The target was a 23S rRNA methyltransferase from Bacillota, or possibly one domain of it. Enzymes of this kind methylate the RNA of the large ribosomal subunit. The site considered here was a patch of strands and loops bordered by helices, with both hydrophobic and polar side chains.

Target sequence: MAKTAGHQGILAKVASKDYYSVEDILKTARDLDEDPFILILNELTDPQNLGSIIRTADGMGAHGIIIPKNRACGITPTVAKISSGAVEYVKVARVTNIARTIDELKKEGLWIIGADAEGKNYFEVDLTGSIALVIGGEDKGLGKLVKQKCDILVRIPLRGRITSLNAAVAASILGYDILRQRITSHGQTI

Starting design, a 63-residue helical minibinder: MMTLAELKRYIKRLMKEYRRLKAKVARLGEGKVPEAERRRKEELLAEITILRPEKKRRVAAAQ

Predicted structure:
């Protein structure tokens, strides 16, 4: 419980940070005149993973991150520290129900891509346009309902003995391929 | 030859039908959905995959 005075001051400042709405994230994309690029983290519970993904989302130019209110890590002082301050630049929205939010994003024209071992190789899939990338939690992955609501599933092929990747690593690989596709002739012009 | 407005509306129609069939397969199971509907689902996905980049290119050109 007890922290040093310096750490407690920093932790308290981050703990008061407000979450954004999904509409705030969509507005960010419109203001930049870009197709939306959103990360959805379903039931991600490890602060290391959340902080790393927030930091990486800043780097790849994602317009925001959506997390559920329950059974998930929120923005805490620990997460903010892990993000190296990227939490100040990346909009994070908290929603009651991820599956309902996916349905709403579909109405906004987003193509919903889920990361799952049963998916097509990510490099064989067109990831241009308005995209939400869904990363599953450490325990259950995407879960049955969320997996069903994804329009396409993609996988990162693994050649070694280990059968899965850390969630933040998977988000980085897939998110940077989305960025790569946006930069090329199949994506947005910079 | 479709106008951009017609192309946007056509893509929306395809996406709606694809999602409907996908939900049906999820609810009933792959083997309990008629082959024609399973094939239609795959054809819709293939067509959407072709058309979305085309729409994006035409939107950029119309700026």
């Amino acid at each position: 419980m007890a922290k040093t005075a310096g750490h407690q001051g920093i932790l308290a400042k981050v703990a008061s940070k407000d979450y954004y709405s999904v509409e705030d994230i969509l507005k960010t994309a419109r203001d930049l005149d870009e197709d939306p690029f959103i990360l959805i983290l379903n039931e991600l519970t490890d602060p290391q993973n959340l902080g790393s993904i927030i930091r990486t989302a800043d780097g790849m130019g994602a317009h925001g991150i959506i997390i559920p209110k329950n059974r998930a890590c929120g923005i805490t002082p620990t997460v903010a520290k892990i993000s190296s301050g990227a939490v100040e630049y990346v909009k994070v929205a908290r929603v009651t129900n991820i599956a309902r939010t996916i349905d709403e994003l579909k109405k906004e024209g987003l193509w919903i891509i889920g990361a799952d071992a049963e998916g097509k190789n990510y490099f064989e899939v067109d990831l241009t346009g308005s995209i939400a990338l869904v990363i599953g939690g450490e325990d259950k992955g995407l879960g049955k309902l969320v997996k069903q609501k994804c329009d396409i599933l993609v996988r990162i092929p693994l050649r070694g003995r280990i059968t899965s990747l850390n969630a933040a690593v998977a988000a980085s690989i897939l998110g940077y391929d989305i960025l790569r596709q946006r930069i090329t002739s199949h994506g947005q012009t910079i | 030859m479709m106008t951009l407005a017609e192309l946007k509306r056509y893509i929306k129609r395809l996406m709606k039908e694809y999602r409907r069939l996908k939900a049906k397969v999820a609810r009933l199971g792959e083997g309990k959905v008629p082959e024609a509907e399973r094939r239609r689902k795959e054809e819709l996905l293939a067509e959407i995959t072709i058309l979305r980049p085309e729409k994006k290119r035409r939107v950029a050109a119309a700026q």

All structures and changes in binding were computed, and none was checked by experiment. Each variant made one substitution in the binder and was compared with the reference, meaning the best design up to that point. The first reference was the starting design, which could not be placed reliably on the target.

K22->W put a bulky aromatic ring in the binder's first helix, replacing a lysine whose contacts were unknown. The variant was predicted to bind less tightly than the reference. Its placement was also uncertain, so no contact could explain the loss, and the lysine stayed.

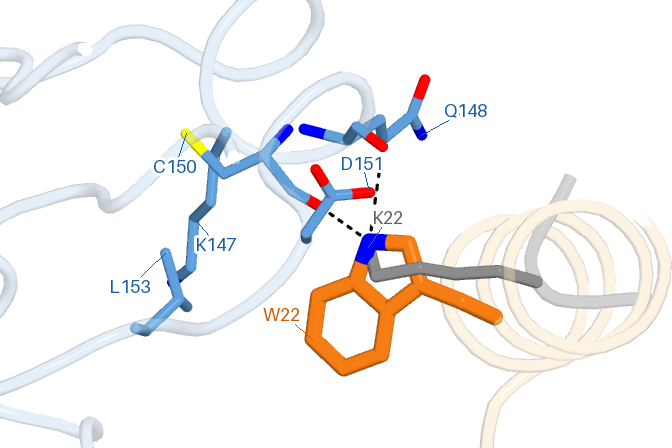
K22->W near target K147, Q148, C150 and D151, with the old side chain in gray, the new one in orange and target residues in blue. Only one of the repeated predictions is pictured each time, with dashes for its possible hydrogen bonds; only those that persist from model to model count as bonds in the text.

R19->V exchanged an arginine in the same helix, also without assignable partners, for a short, branched side chain. The prediction was a probable impairment. No dependable binding geometry emerged; valine's low preference for helices may have contributed, but the contacts offered no explanation.

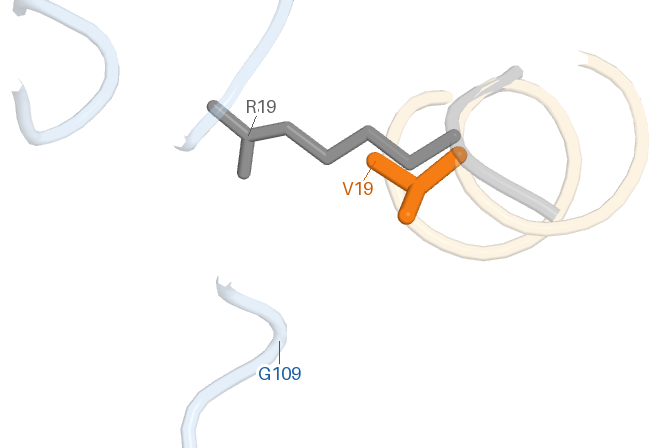
R19->V near target G109, with the old binder laid onto the new pose.

R19->H replaced that arginine with a shorter, mostly neutral ring. The binder was expected to hold the target more loosely than the reference did. The complex remained ill defined, though the two results together suggested that arginine's reach or charge was useful.

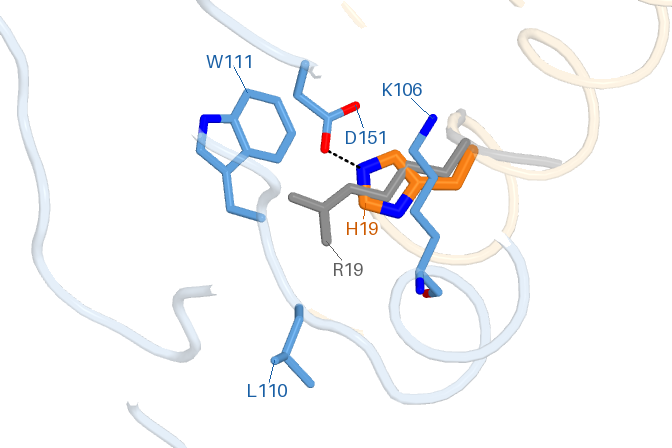
R19->H near target K106, L110, W111 and D151, with the old binder laid onto the new pose.

Y18->E put an acid in place of the neighboring tyrosine, whose contacts were likewise unresolved. Predicted affinity was compromised. Losing the large ring may have mattered, but this variant had no trustworthy position on the target from which to judge.

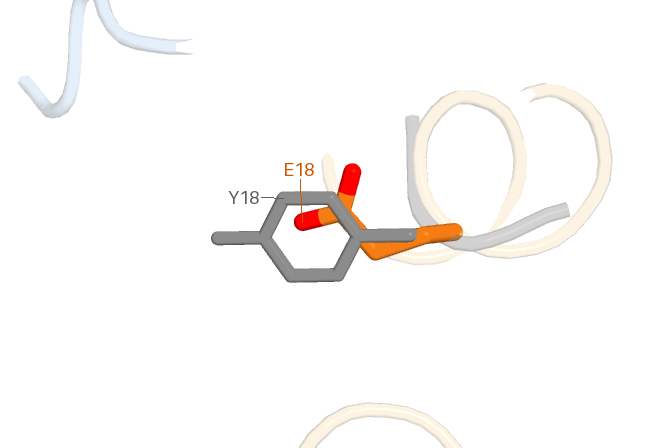
Y18->E, with the old binder laid onto the new pose and no target residue close enough to be drawn.

K56->T, in the second helix, exchanged a lysine with no established partners for a small residue bearing a hydroxyl. The modelled complex was far tighter than the reference. The binder now took up a well-defined position, with its T56 resting against target T128 and hydrogen-bonding to it. A short polar side chain probably suited this close approach to the target loop better than a long, charged one. The variant became the reference.

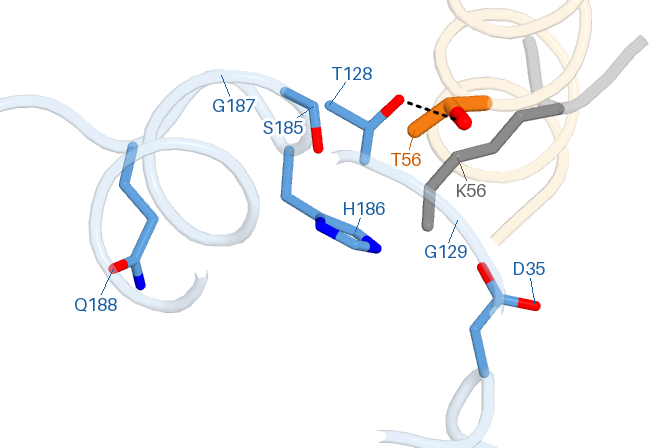
K56->T with target D35, T128, G129, S185 and H186.

A26->N altered a first-helix alanine that lay against target Q148. The computed result was a probable improvement. The asparagine kept that contact and added a hydrogen bond to the Q148 backbone, while binder K22 settled against target D151. The amide plausibly helped fasten this end of the helix, and it was carried forward alongside T56.

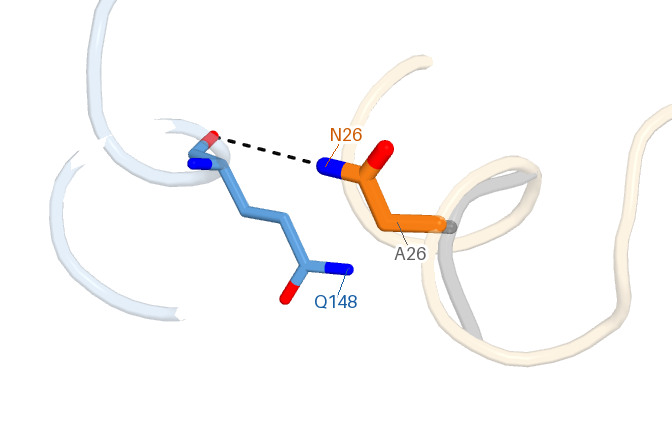
A26->N beside target Q148.

T49->Q lengthened a second-helix residue that had no lasting contact with the target. Afterward, the binder was predicted to hold on more tightly than the reference. The glutamine only grazed target W111, V125, D126 and I152, and a hydrogen bond from binder Q63 to target D33 disappeared, so the contacts did not readily explain the gain. Glutamine's greater preference for helices may have helped. Q49 joined N26 and T56 in the reference.

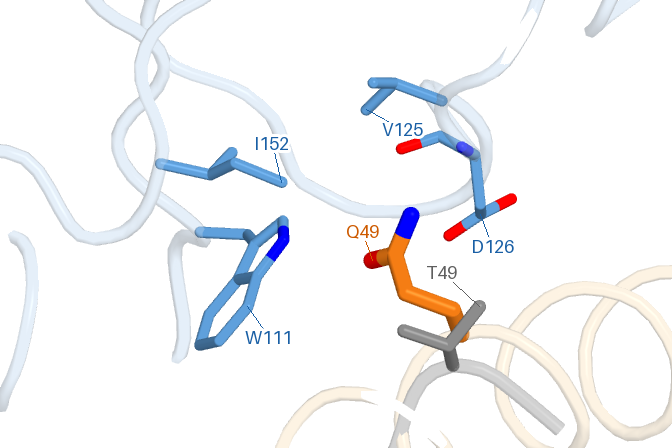
T49->Q with target W111, V125, D126 and I152.

Y18->H put a smaller ring in place of the tyrosine, which in this reference leaned on target W111 and D151 and hydrogen-bonded to the D151 backbone. Predicted affinity was severely compromised. Histidine made only glancing contact with those residues, and binder R19 no longer rested on W111, although binder R52 gained a hydrogen bond to the backbone of target S130. Tyrosine apparently supplied a combination of aromatic surface and reach that neither histidine nor glutamate could match.

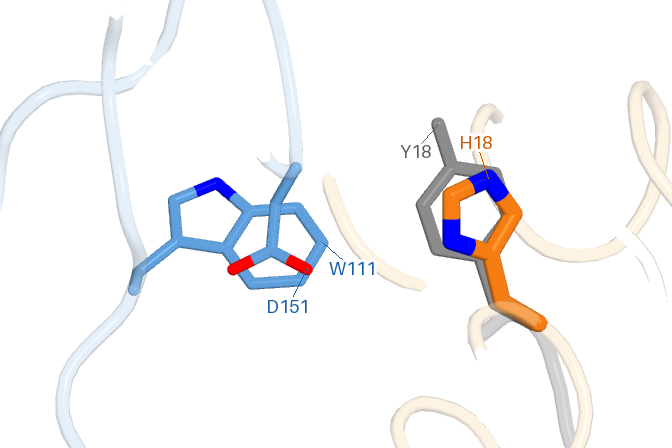
Y18->H beside target W111 and D151.

T56->K restored the starting lysine, removing a threonine that hydrogen-bonded to target T128 and fitted against both T128 and S185. This complex was computed to be less tight than the reference. The lysine formed a salt bridge with target D35 but gave up the threonine's contacts. The charge pair seemed insufficient to repay that loss, as often happens when a flexible side chain must shed water and freedom to reach its partner.

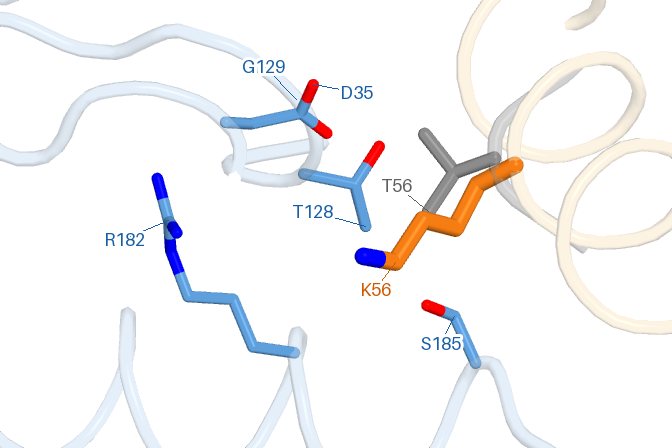
T56->K with target D35, T128, G129, R182 and S185.

K32->G removed a side chain in the binder's loop that had no persistent partner on the target. The prediction was a probable wash. Glycine made no lasting contact either, suggesting that this position contributed little to the interface. The reference kept its lysine.

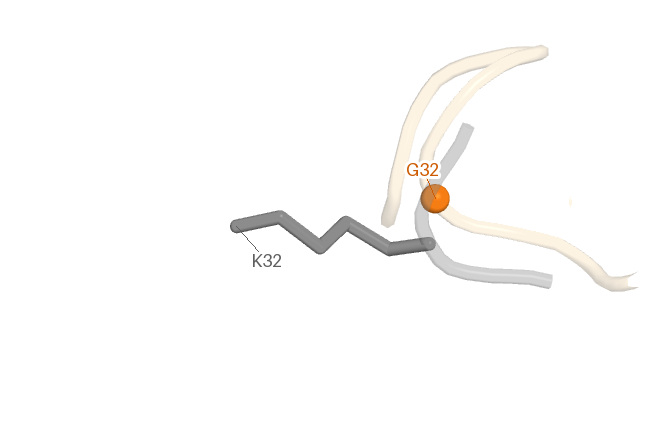
K32->G, with no target residue close enough to be drawn.

R19->W replaced an arginine whose partners could now be seen. It lay along target K106 and W111, hydrogen-bonded to the L110 backbone and formed a salt bridge with D151, though it also sat near the like charge of K106. With tryptophan, the binder was expected to hold on far more loosely than the reference. It could no longer be positioned reliably, which suggested that aromatic bulk was no replacement for arginine's charged, hydrogen-bonding tip.

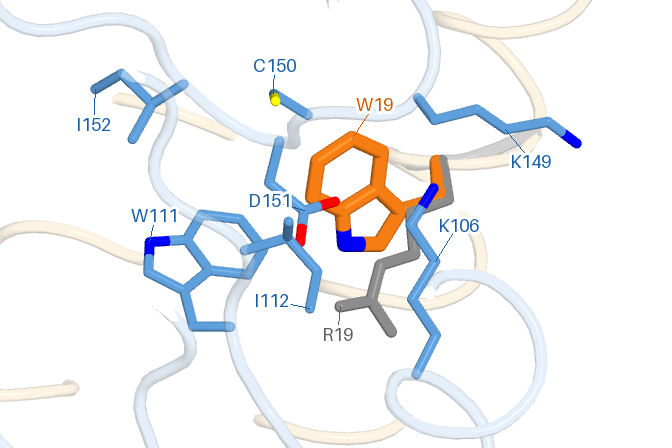
R19->W near target K106, W111, I112 and D151, with the variant laid onto the earlier design's pose.

K22->Q removed the charge from a binder residue that touched target D151 and hydrogen-bonded to the backbones of Q148 and C150. Predicted affinity was essentially unaltered. Glutamine bonded to the D151 backbone instead. Together with the earlier tryptophan result, this suggested that a flexible polar side chain served here whether charged or not. The substitution was not carried forward.

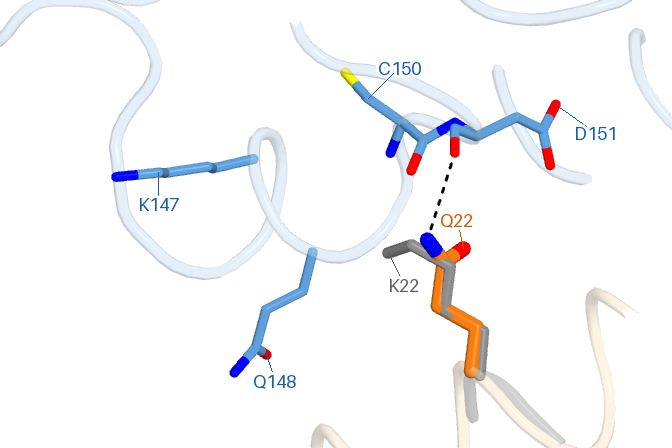
K22->Q with target K147, Q148, C150 and D151.

R19->A cut the arginine that reached target K106, L110, W111 and D151 back to a methyl group. The variant was predicted to bind far less tightly than the reference, and its placement became uncertain. Because alanine suits helices well, the missing arginine interactions were a likelier cause than a weakened helix. That reading also fitted valine, histidine and tryptophan at this position.

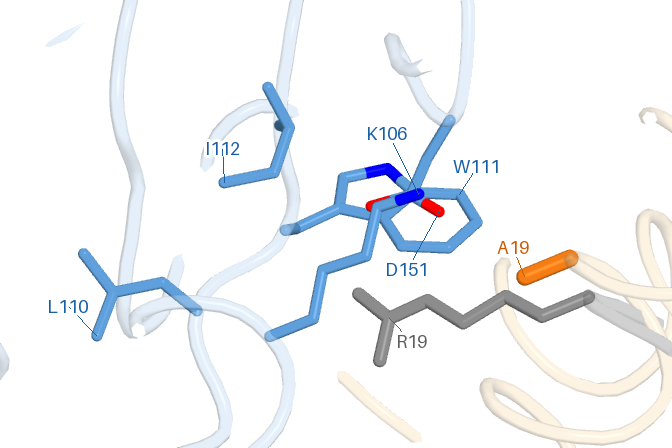
R19->A with target K106, L110, W111 and D151.

T56->S removed a methyl group from the threonine that bonded to target T128 and nestled against it and S185. Binding was computed to be probably about the same. Serine lost the close packing but kept the hydrogen bond to T128. Given lysine's showing here, a hydroxyl on a short side chain seemed to matter more than the methyl. The reference retained threonine.

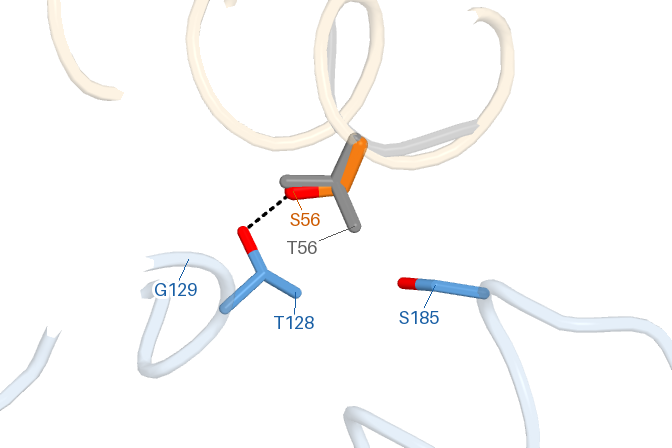
T56->S with target T128, G129 and S185.

P53->K put a long, positive side chain in place of a second-helix proline that sat against target D126. Predicted affinity was badly compromised. The lysine merely brushed target D126 and T128 and formed no salt bridge. Proline usually disturbs helices, but here its compact ring, or a bend it imposed, may have helped the helix fit the target loop.

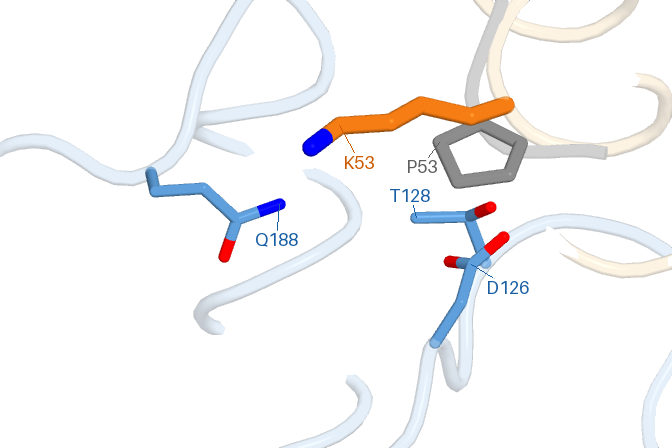
P53->K with target D126, T128 and Q188.

The best design overall was A26->N/T49->Q/K56->T. It had a confidently modelled interface and was predicted to bind far more tightly than the starting design.

Final sequence: MMTLAELKRYIKRLMKEYRRLKAKVNRLGEGKVPEAERRRKEELLAEIQILRPEKTRRVAAAQ

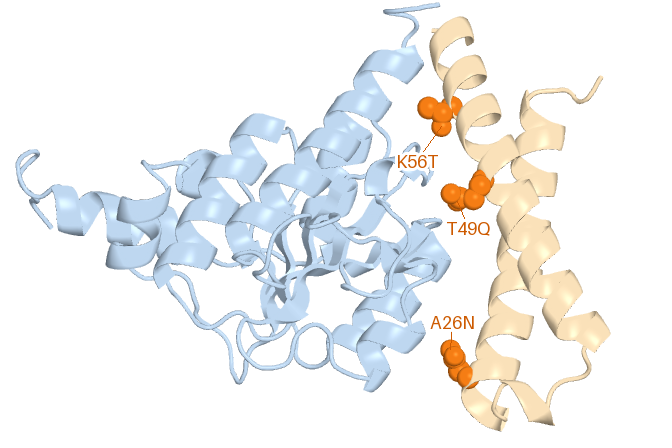
The whole final complex, with the target in pale blue, the binder in pale orange and the side chains that differ from the start as orange spheres.

The predictions favored a binder that surrounded target W111 with both helices and hydrogen-bonded to the backbone nearby. Binder M15, L45 and I48 provided hydrophobic contact with that tryptophan, and R52 lay against it while pairing with target D126, although none of these positions was varied. On the binder's first helix, the strongest preferences were for tyrosine at 18 and arginine at 19, each reaching both W111 and D151 of the target. A flexible hydrogen-bond donor suited position 22, and asparagine at 26 engaged target Q148.

On the second helix, the predictions favored glutamine over threonine at 49, proline at 53 against target D126, and threonine or serine at 56 to bond with target T128. Loop position 32 tolerated the loss of its side chain. They argued against shrinking binder Y18, replacing R19, placing a bulky aromatic at 22, or putting lysine at 53 or 56, even with an acidic target residue nearby.